Designing a minibinder against enamine/imine deaminase

The starting design is a helical minibinder of 76 residues that meets its target, enamine/imine deaminase, through its first and fourth helices. Nothing here rests on a binding measurement: the structures and the effects of every substitution are all computed.

Target sequence: MPVSRIKPVHSDDAPKAIGPYSQAVSAGDFTFVSGQIGMDPRTGNIVEGGIREQTAQVLNNLRAILVTAGLSTKDVVKAEVYLSDMNDFAVMNEVYAASFSGDTKPARAAVQVARLPRDVLVEISCIAYRGK

Starting binder sequence: SKEEIKELLEQMIKFGADLGMSEEEIKSMLSKAKNADEFMKLVKKYAKENGISEDDNDDTFFALNILARRYFKALQ

This is the structural model for those sequences.
């Protein structure tokens, strides 16, 4: 069997990768999605509002990347949530819960960090699995 | 490309099935619509007529919108 290729994933409906990384990478049955921040891909700006609005945009960016890979949030097996302020957890979690449906919720970590890119309030990365 | 269009159609059929739409219904809507916005209007009309909540199926509508935009772009 040939060695599984590492395949980049690119969506025009999510913020462009502007550094030495891909929006996502597929390797075998797994797709690793780069941490998304609340940037509107149409404008390149962080969305107006607070944690609720930023989390919604983060999740839309993740979904756009997943769809491009032929996947959905139902295929996500791991999510990592980074918050600038853990006091935002409840509101973040409310928005997060609406986006992750299916029989089995993703494994998750949620932590407060010292600082996030562009001084955003939230960043989320995820791993998706294509297998049956 | 021809392969891209085929793959996009297969994905739209997969998501359409979550709304109870047949392959034939998806293809019919794609043939009637001039662009992704028109296609999505047909999908939303189908959902309303069949008692399917957009709010309960947000992920599916989100995916279909993205796939439709790529589909019509690929046809150009």
């Amino acid at each position: 069997m040939p060695v599984s290729r590492i395949k980049p994933v690119h969506s025009d409906d999510a913020p462009k990768a502007i550094g030495p990384y891909s929006q996502a990478v597929s390797a075998g049955d797994f797709t690793f999605v780069s941490g998304q921040i609340g940037m509107d891909p149409r404008t390149g700006n962080i969305v107006e509002g607070g944690i609720r609005e930023q989390t919604a945009q983060v999740l839309n960016n993740l979904r756009a990347i997943l769809v491009t890979a032929g996947l959905s949030t139902k295929d996500v097996v791991k999510a990592e949530v980074y918050l600038s302020d853990m006091n935002d957890f409840a509101v973040m979690n409310e928005v997060y819960a609406a986006s992750f449906s299916g029989d089995t919720k993703p494994a998750r970590a949620a932590v407060q960090v010292a600082r996030l890119p562009r001084d955003v309030l939230v960043e989320i990365s995820c791993i998706a699995y294509r297998g049956k | 490309s021809k392969e891209e269009i085929k793959e996009l159609l297969e994905q739209m059929i997969k998501f359409g099935a979550d709304l109870g739409m047949s392959e034939e219904e998806i293809k019919s809507m794609l043939s009637k619509a001039k662009n992704a916005d028109e296609f999505m209007k047909l999908v939303k009309k189908y959902a309303k007529e069949n008692g399917i909540s957009e709010d309960d199926n947000d992920d599916t509508f989100f995916a279909l919108n993205i796939l439709a935009r790529r589909y019509f772009k690929a046809l150009q």

The binder's fourth helix lies against a helix of the target. Its Phe62, Ala63, Ile66 and Leu67 cover a patch around the target's Ala64 and Val67. At one end, the binder's Asp58 and Asp59 form salt bridges with the target's Arg63, and Asp59 also hydrogen-bonds to the target's Thr73. At the other, the binder's Arg69 and Lys73 pair with Asp13 and Asp12 in a target loop. From the first helix, the binder's Phe15 rests on the target's Ser72.

Each candidate makes one substitution in the binder and is compared with the best design so far.

1. Would Asp59Glu be considered an affinity-maturing change? No, predicted affinity stays flat. The longer side chain gives up the salt bridge to the target's Arg63 and settles against the target's Thr73, keeping a hydrogen bond to it and adding one to its backbone. The exchange appears roughly even, and the starting design stays.

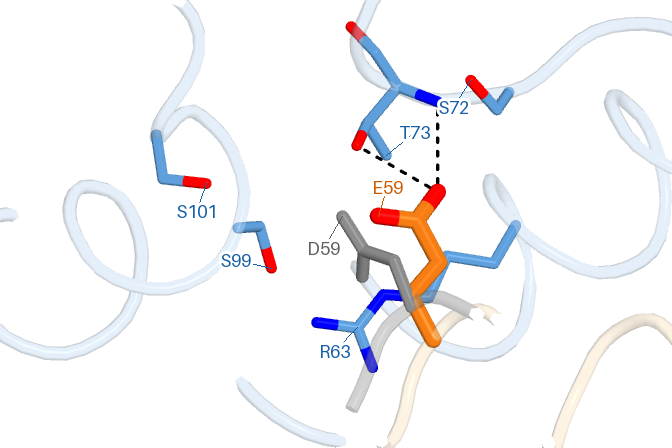
Asp59Glu near the target's Arg63, Ser72 and Thr73, with the old side chain in gray, the new one in orange and target residues in blue. In every panel, a dashed line is a polar contact in that particular model; only those that persist from model to model count as bonds in the text.

2. Is binding lost with Glu7Arg? No, it is predicted to be preserved. Neither side chain at this first-helix position holds a steady contact with the target. Small gains appear elsewhere, including hydrogen bonds from the binder's Gln11 and Lys14 to the target's backbone, but they bring no clear advantage, and Glu7 remains.

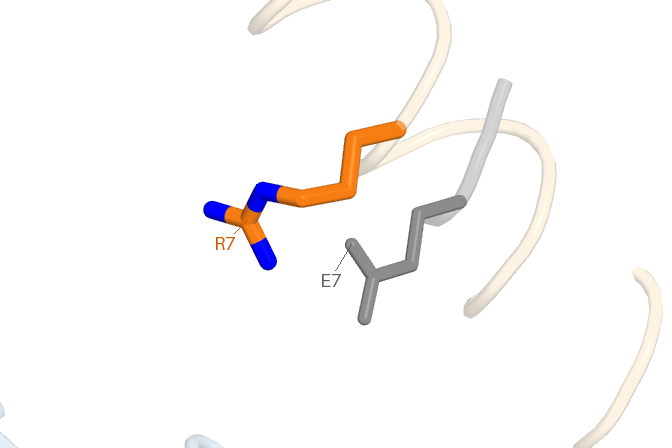
Glu7Arg, with no target residue close enough to be drawn.

3. Does Gln11Tyr make a better, worse or equivalent binder? A far better one, by prediction. Glutamine only grazes the target's Val67 and Gly70, whereas tyrosine lies against the target's Ala69 and Gly70, where the helix runs into a loop. Such small residues leave backbone exposed, which plausibly suits a flat ring. The rest of the binder's first helix engages too: Glu7 pairs with the target's Lys7, Lys14 hydrogen-bonds to the backbone of the target's Gly70, and Phe15 leans on that same glycine. Although the binder's Asp59 loses its bond to the target's Thr73, Tyr11 is carried forward.

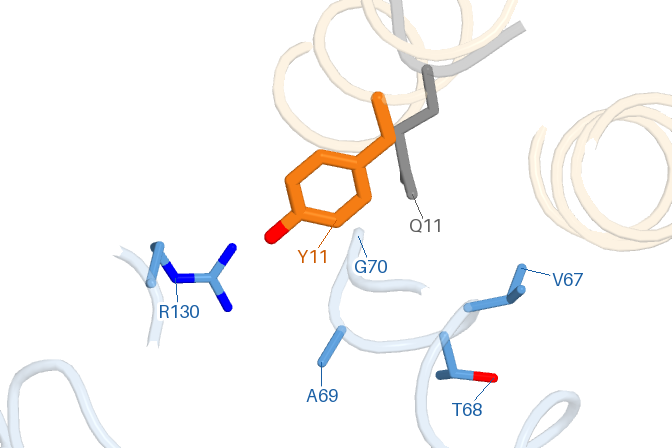
Gln11Tyr beside the target's Val67, Thr68, Ala69, Gly70 and Arg130.

4. Does Asp59Glu mature affinity with Tyr11 in place? No, it erodes predicted affinity. Glutamate again abandons the target's Arg63, lying against the target's Ser72 and Thr73 and hydrogen-bonding to the latter. The contacts do not show why a similar exchange was harmless before. Asp59 stays.

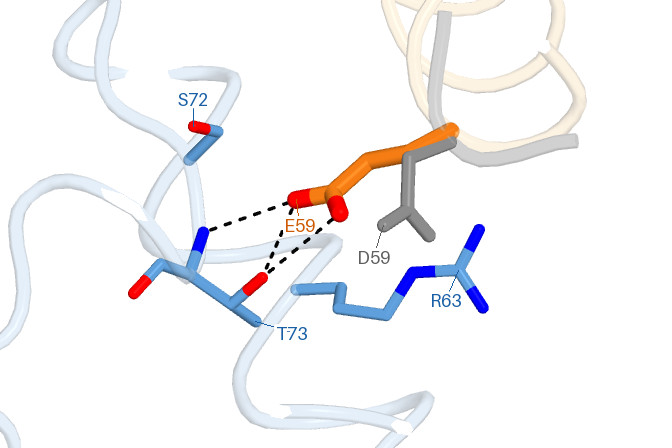
Asp59Glu in the Tyr11 design, with the target's Arg63, Ser72 and Thr73.

5. Is binding lost with Lys73Arg? No, the prediction is that it holds. In the best design so far, this lysine near the end of the fourth helix only brushes the target's Asp12, and arginine forms a salt bridge there. An ion pair at the rim, probably exposed to water, may be worth little. Lys73 is retained.

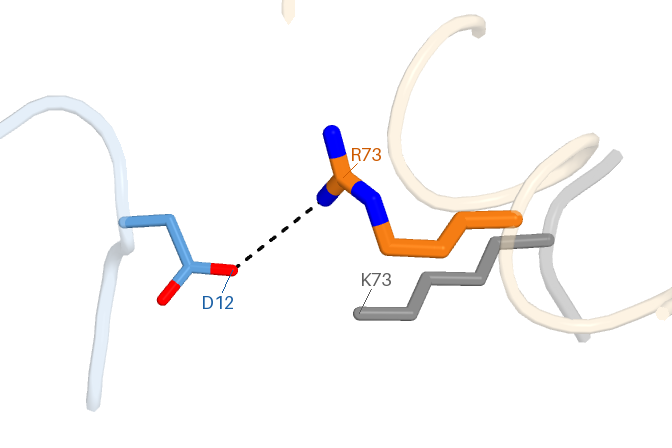
Lys73Arg next to the target's Asp12.

6. How does Ile66Arg compare: better, worse or equivalent? It is a far worse binder in the model. Isoleucine, in the middle of the fourth helix, contacts the target's Asp13, Ala64 and Val67. Arginine forms a salt bridge with that aspartate but leaves the alanine and valine. The binder's Arg69 loses its own bridge to the aspartate, and the binder's Arg70 shifts its backbone hydrogen bond from the target's His10 to Thr68. The likely lesson is that central nonpolar packing has been spent on an ion pair the design already had. Ile66 stays.

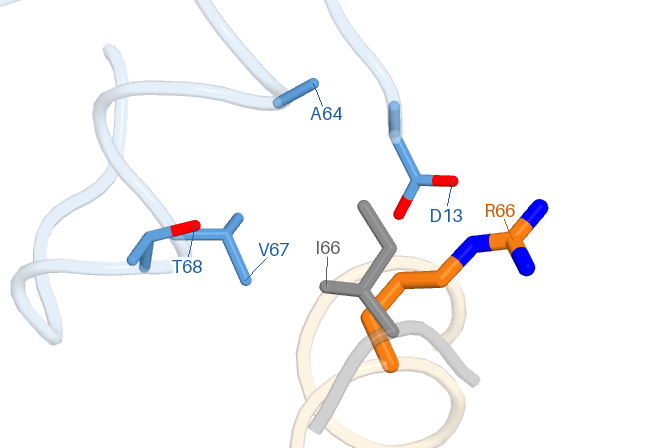
Ile66Arg among the target's Asp13, Ala64, Val67 and Thr68.

7. Would Asp58Thr count as affinity-maturing? No, computed affinity falls. Aspartate forms a salt bridge with the target's Arg63, while the uncharged threonine finds no lasting partner. The negative charge seems to matter, and Asp58 is kept.

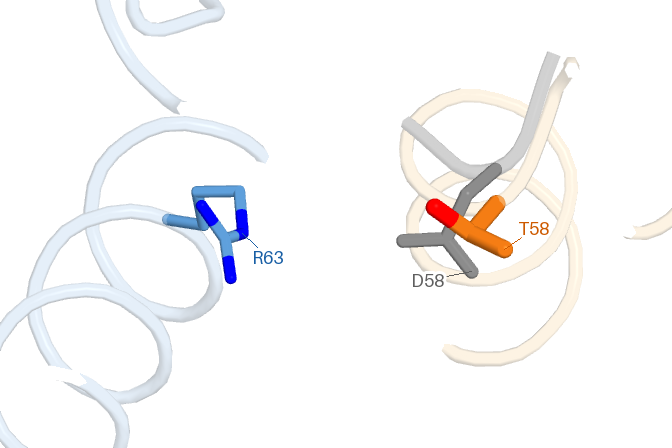
Asp58Thr near the target's Arg63.

8. Does Glu7Gln cost any binding? No, binding is expected to stay about the same. Glutamine has a similar shape but no charge, and the salt bridge to the target's Lys7 disappears. Elsewhere, the binder's Arg70 gains a hydrogen bond to the target's Thr68. With no net benefit, Glu7 remains.

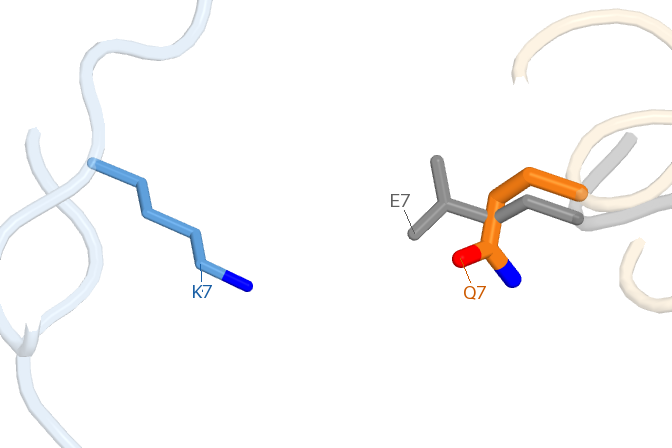
Glu7Gln near the target's Lys7.

9. Is the Glu7Leu candidate better, worse or equivalent? Equivalent, as predicted. Leucine also drops the bridge to the target's Lys7 and makes no stable contact of its own. Since nothing new compensates, that bridge probably contributes little. The design is unchanged.

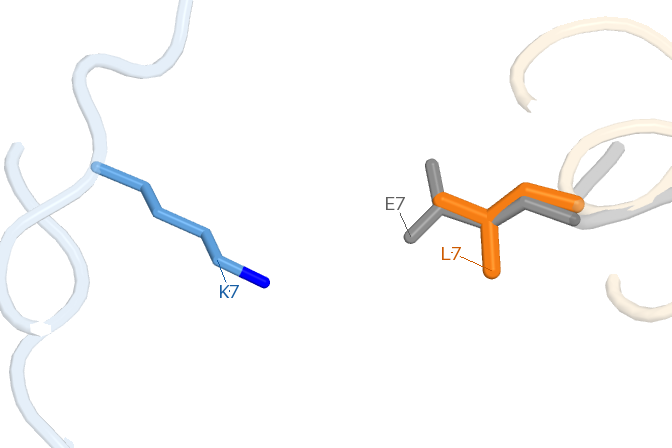
Glu7Leu near the target's Lys7.

10. Would Arg70Tyr be considered an affinity-maturing change? Yes, it is predicted to mature affinity. This fourth-helix arginine rests on the target's Thr68 and hydrogen-bonds to the backbone of the target's His10. Tyrosine keeps the threonine contact and instead hydrogen-bonds to the target's Ser11, Asp13 and the backbone of Asp12. A rigid ring tipped with a hydroxyl, which can both donate and accept hydrogen bonds, may fit this polar loop better than a flexible charged chain. Tyr70 joins Tyr11 in the best design so far.

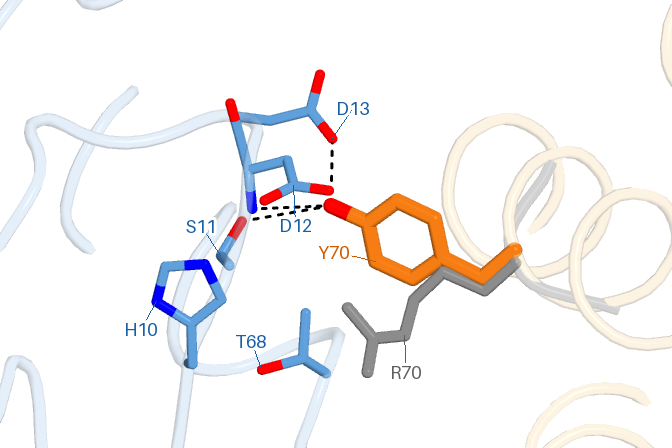
Arg70Tyr with the target's His10, Ser11, Asp12, Asp13 and Thr68.

11. Is binding lost with Asp58Ser? Yes, modelled binding declines. Like threonine, serine cannot replace the salt bridge to the target's Arg63, and the binder's Phe62 also slips off the target's Asn60. Both results suggest that a hydroxyl is no substitute for a carboxylate here, so Asp58 stays.

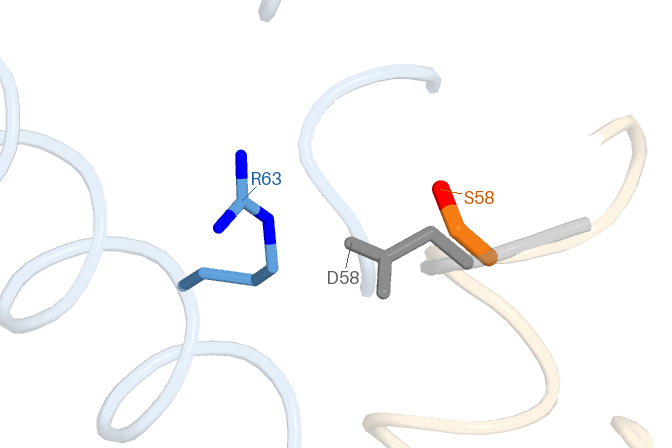
Asp58Ser near the target's Arg63.

12. With both tyrosines present, is Asp59Glu better, worse or equivalent? Worse, according to the prediction. Glutamate touches the target's Arg63, Ser72 and Thr73 and hydrogen-bonds to the threonine, but the salt bridge to the arginine is gone. In the designs carrying Tyr11, the shorter aspartate seems to place its charge more usefully, and it is kept.

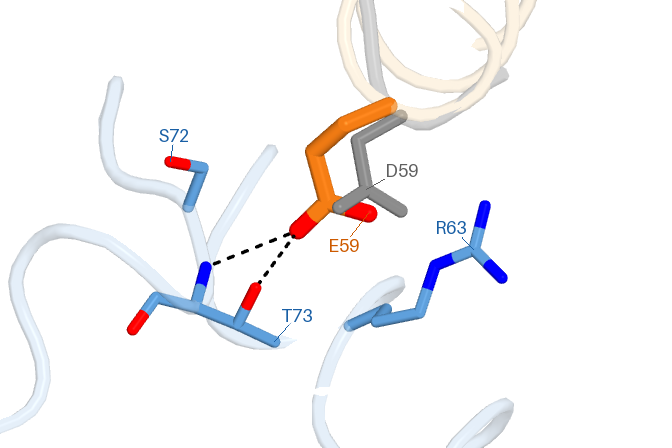
Asp59Glu in the design with both tyrosines, beside the target's Arg63, Ser72 and Thr73.

13. Does Lys73Arg mature affinity alongside Tyr70? No, computed affinity is level. Arginine once more turns a glancing contact with the target's Asp12 into a salt bridge, with no evident reward. Lys73 remains.

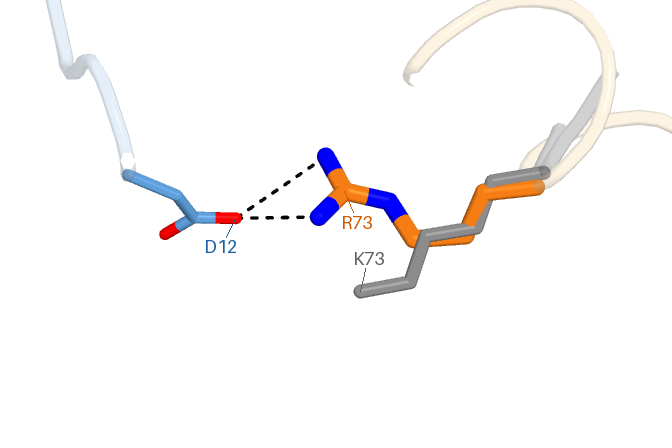
Lys73Arg in the design with both tyrosines, next to the target's Asp12.

14. Is binding lost with Glu7Arg on this background? No, it is preserved in the model. Reversing the charge removes the bridge to the target's Lys7, and arginine hydrogen-bonds to the backbone of the target's Thr68 instead. The position appears indifferent to charge, and Glu7 is left in place.

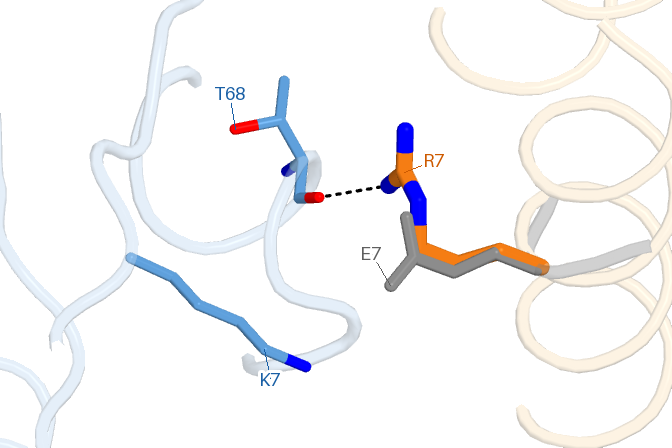
Glu7Arg with the target's Lys7 and Thr68.

15. Does Ala63Ser give a better, worse or equivalent binder? A worse one is predicted. Both side chains sit against the target's Val67, but with serine the binder's Phe62 loses contact with that valine and with the target's Asn60. The binder's Phe15 reaches the valine and its Asp59 bonds to the target's Thr73, yet these gains fall short. A hydroxyl is probably unwelcome against this nonpolar surface, and Ala63 stays.

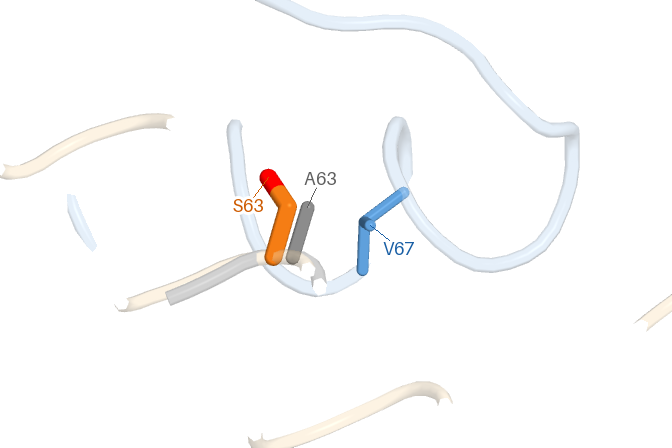
Ala63Ser against the target's Val67.

16. Would Arg69Ile be an affinity-maturing change? No, predicted affinity erodes sharply. Arginine forms a salt bridge with the target's Asp13, which isoleucine cannot do. The candidate yields no reliable bound arrangement, so its contacts are unknown, and blaming the missing ion pair is only an inference. Arg69 is retained.

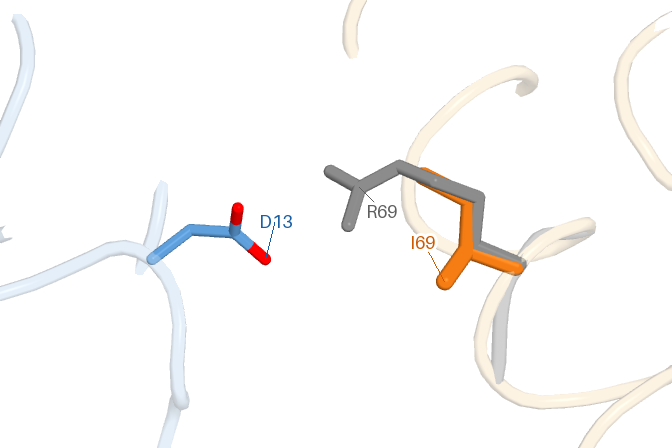
Arg69Ile laid onto the earlier design's pose, near the target's Asp13.

17. Is binding lost with Phe15Met? Yes, it is expected to decline. Phenylalanine spans Gly70, Leu71 and Ser72 in the target's loop. Methionine keeps the glycine and leucine but misses the serine, and the binder's Tyr70 comes away from the target's Thr68. A flexible chain seems to cover this loop less well than a ring, so Phe15 stays.

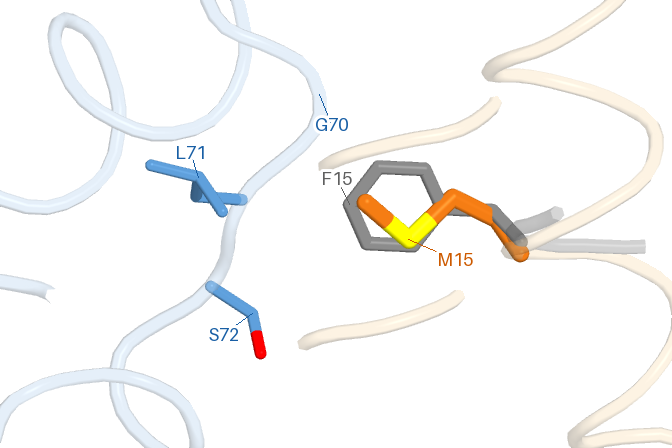
Phe15Met against the target's Gly70, Leu71 and Ser72.

18. Is Phe15Leu better, worse or equivalent? Far worse, in the prediction. Leucine keeps no steady hold on the target, and the binder's first helix loosens: Glu7 loses the target's Lys7, Tyr11 the target's Ala69, and Lys14 the backbone of the target's Gly70. The binder's Tyr70 does gain a hydrogen bond to the target's Thr68. Taken with methionine, this suggests that the position needs the ring's reach and breadth as well as its nonpolar character. Phe15 is kept.

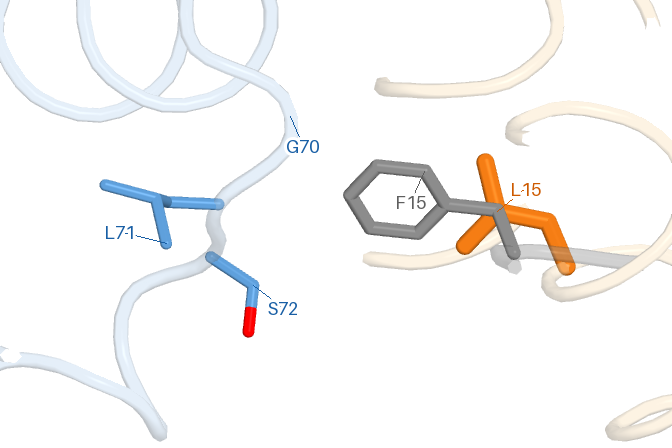
Phe15Leu near the target's Gly70, Leu71 and Ser72.

The best design overall is Gln11Tyr/Arg70Tyr. It is predicted to bind far better than the starting design, and its interface is modelled with confidence.

Final binder sequence: SKEEIKELLEYMIKFGADLGMSEEEIKSMLSKAKNADEFMKLVKKYAKENGISEDDNDDTFFALNILARYYFKALQ

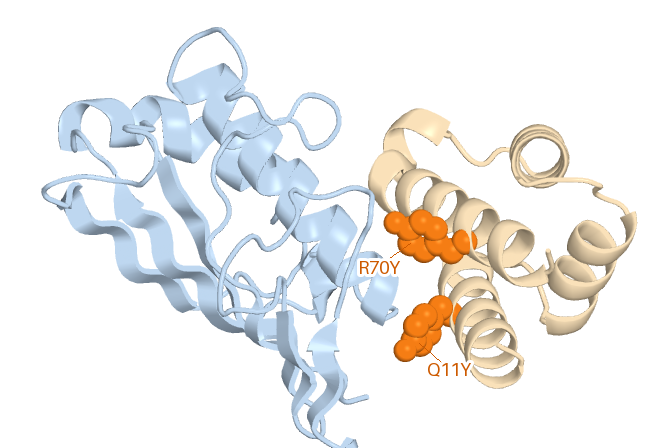
The final complex, with the target in pale blue, the binder in pale orange and the substituted Tyr11 and Tyr70 as orange spheres.

For this target, the predictions favor a nonpolar center, with the binder's Phe62, Ala63, Ile66 and Leu67 covering the patch around the target's Val67. They favor aromatic rings around it: Tyr11 and Phe15 on the target's stretch from Ala69 to Ser72, and Tyr70 bonding to the target's loop from Ser11 to Asp13. They also favor matched charges at either end, with the binder's Asp58 and Asp59 facing the target's Arg63 and the binder's Arg69 facing the target's Asp13. The binder's Lys14 pairs with the target's Asp75 in the final model, though it is never varied, and binder positions 7 and 73 tolerate every substitution tried.

The changes the predictions disfavor in the binder are a polar or charged side chain at 63 or 66, loss of the charge at 58 or 69, a longer acid at 59 once Tyr11 is present, and an aliphatic chain in place of the ring at 15.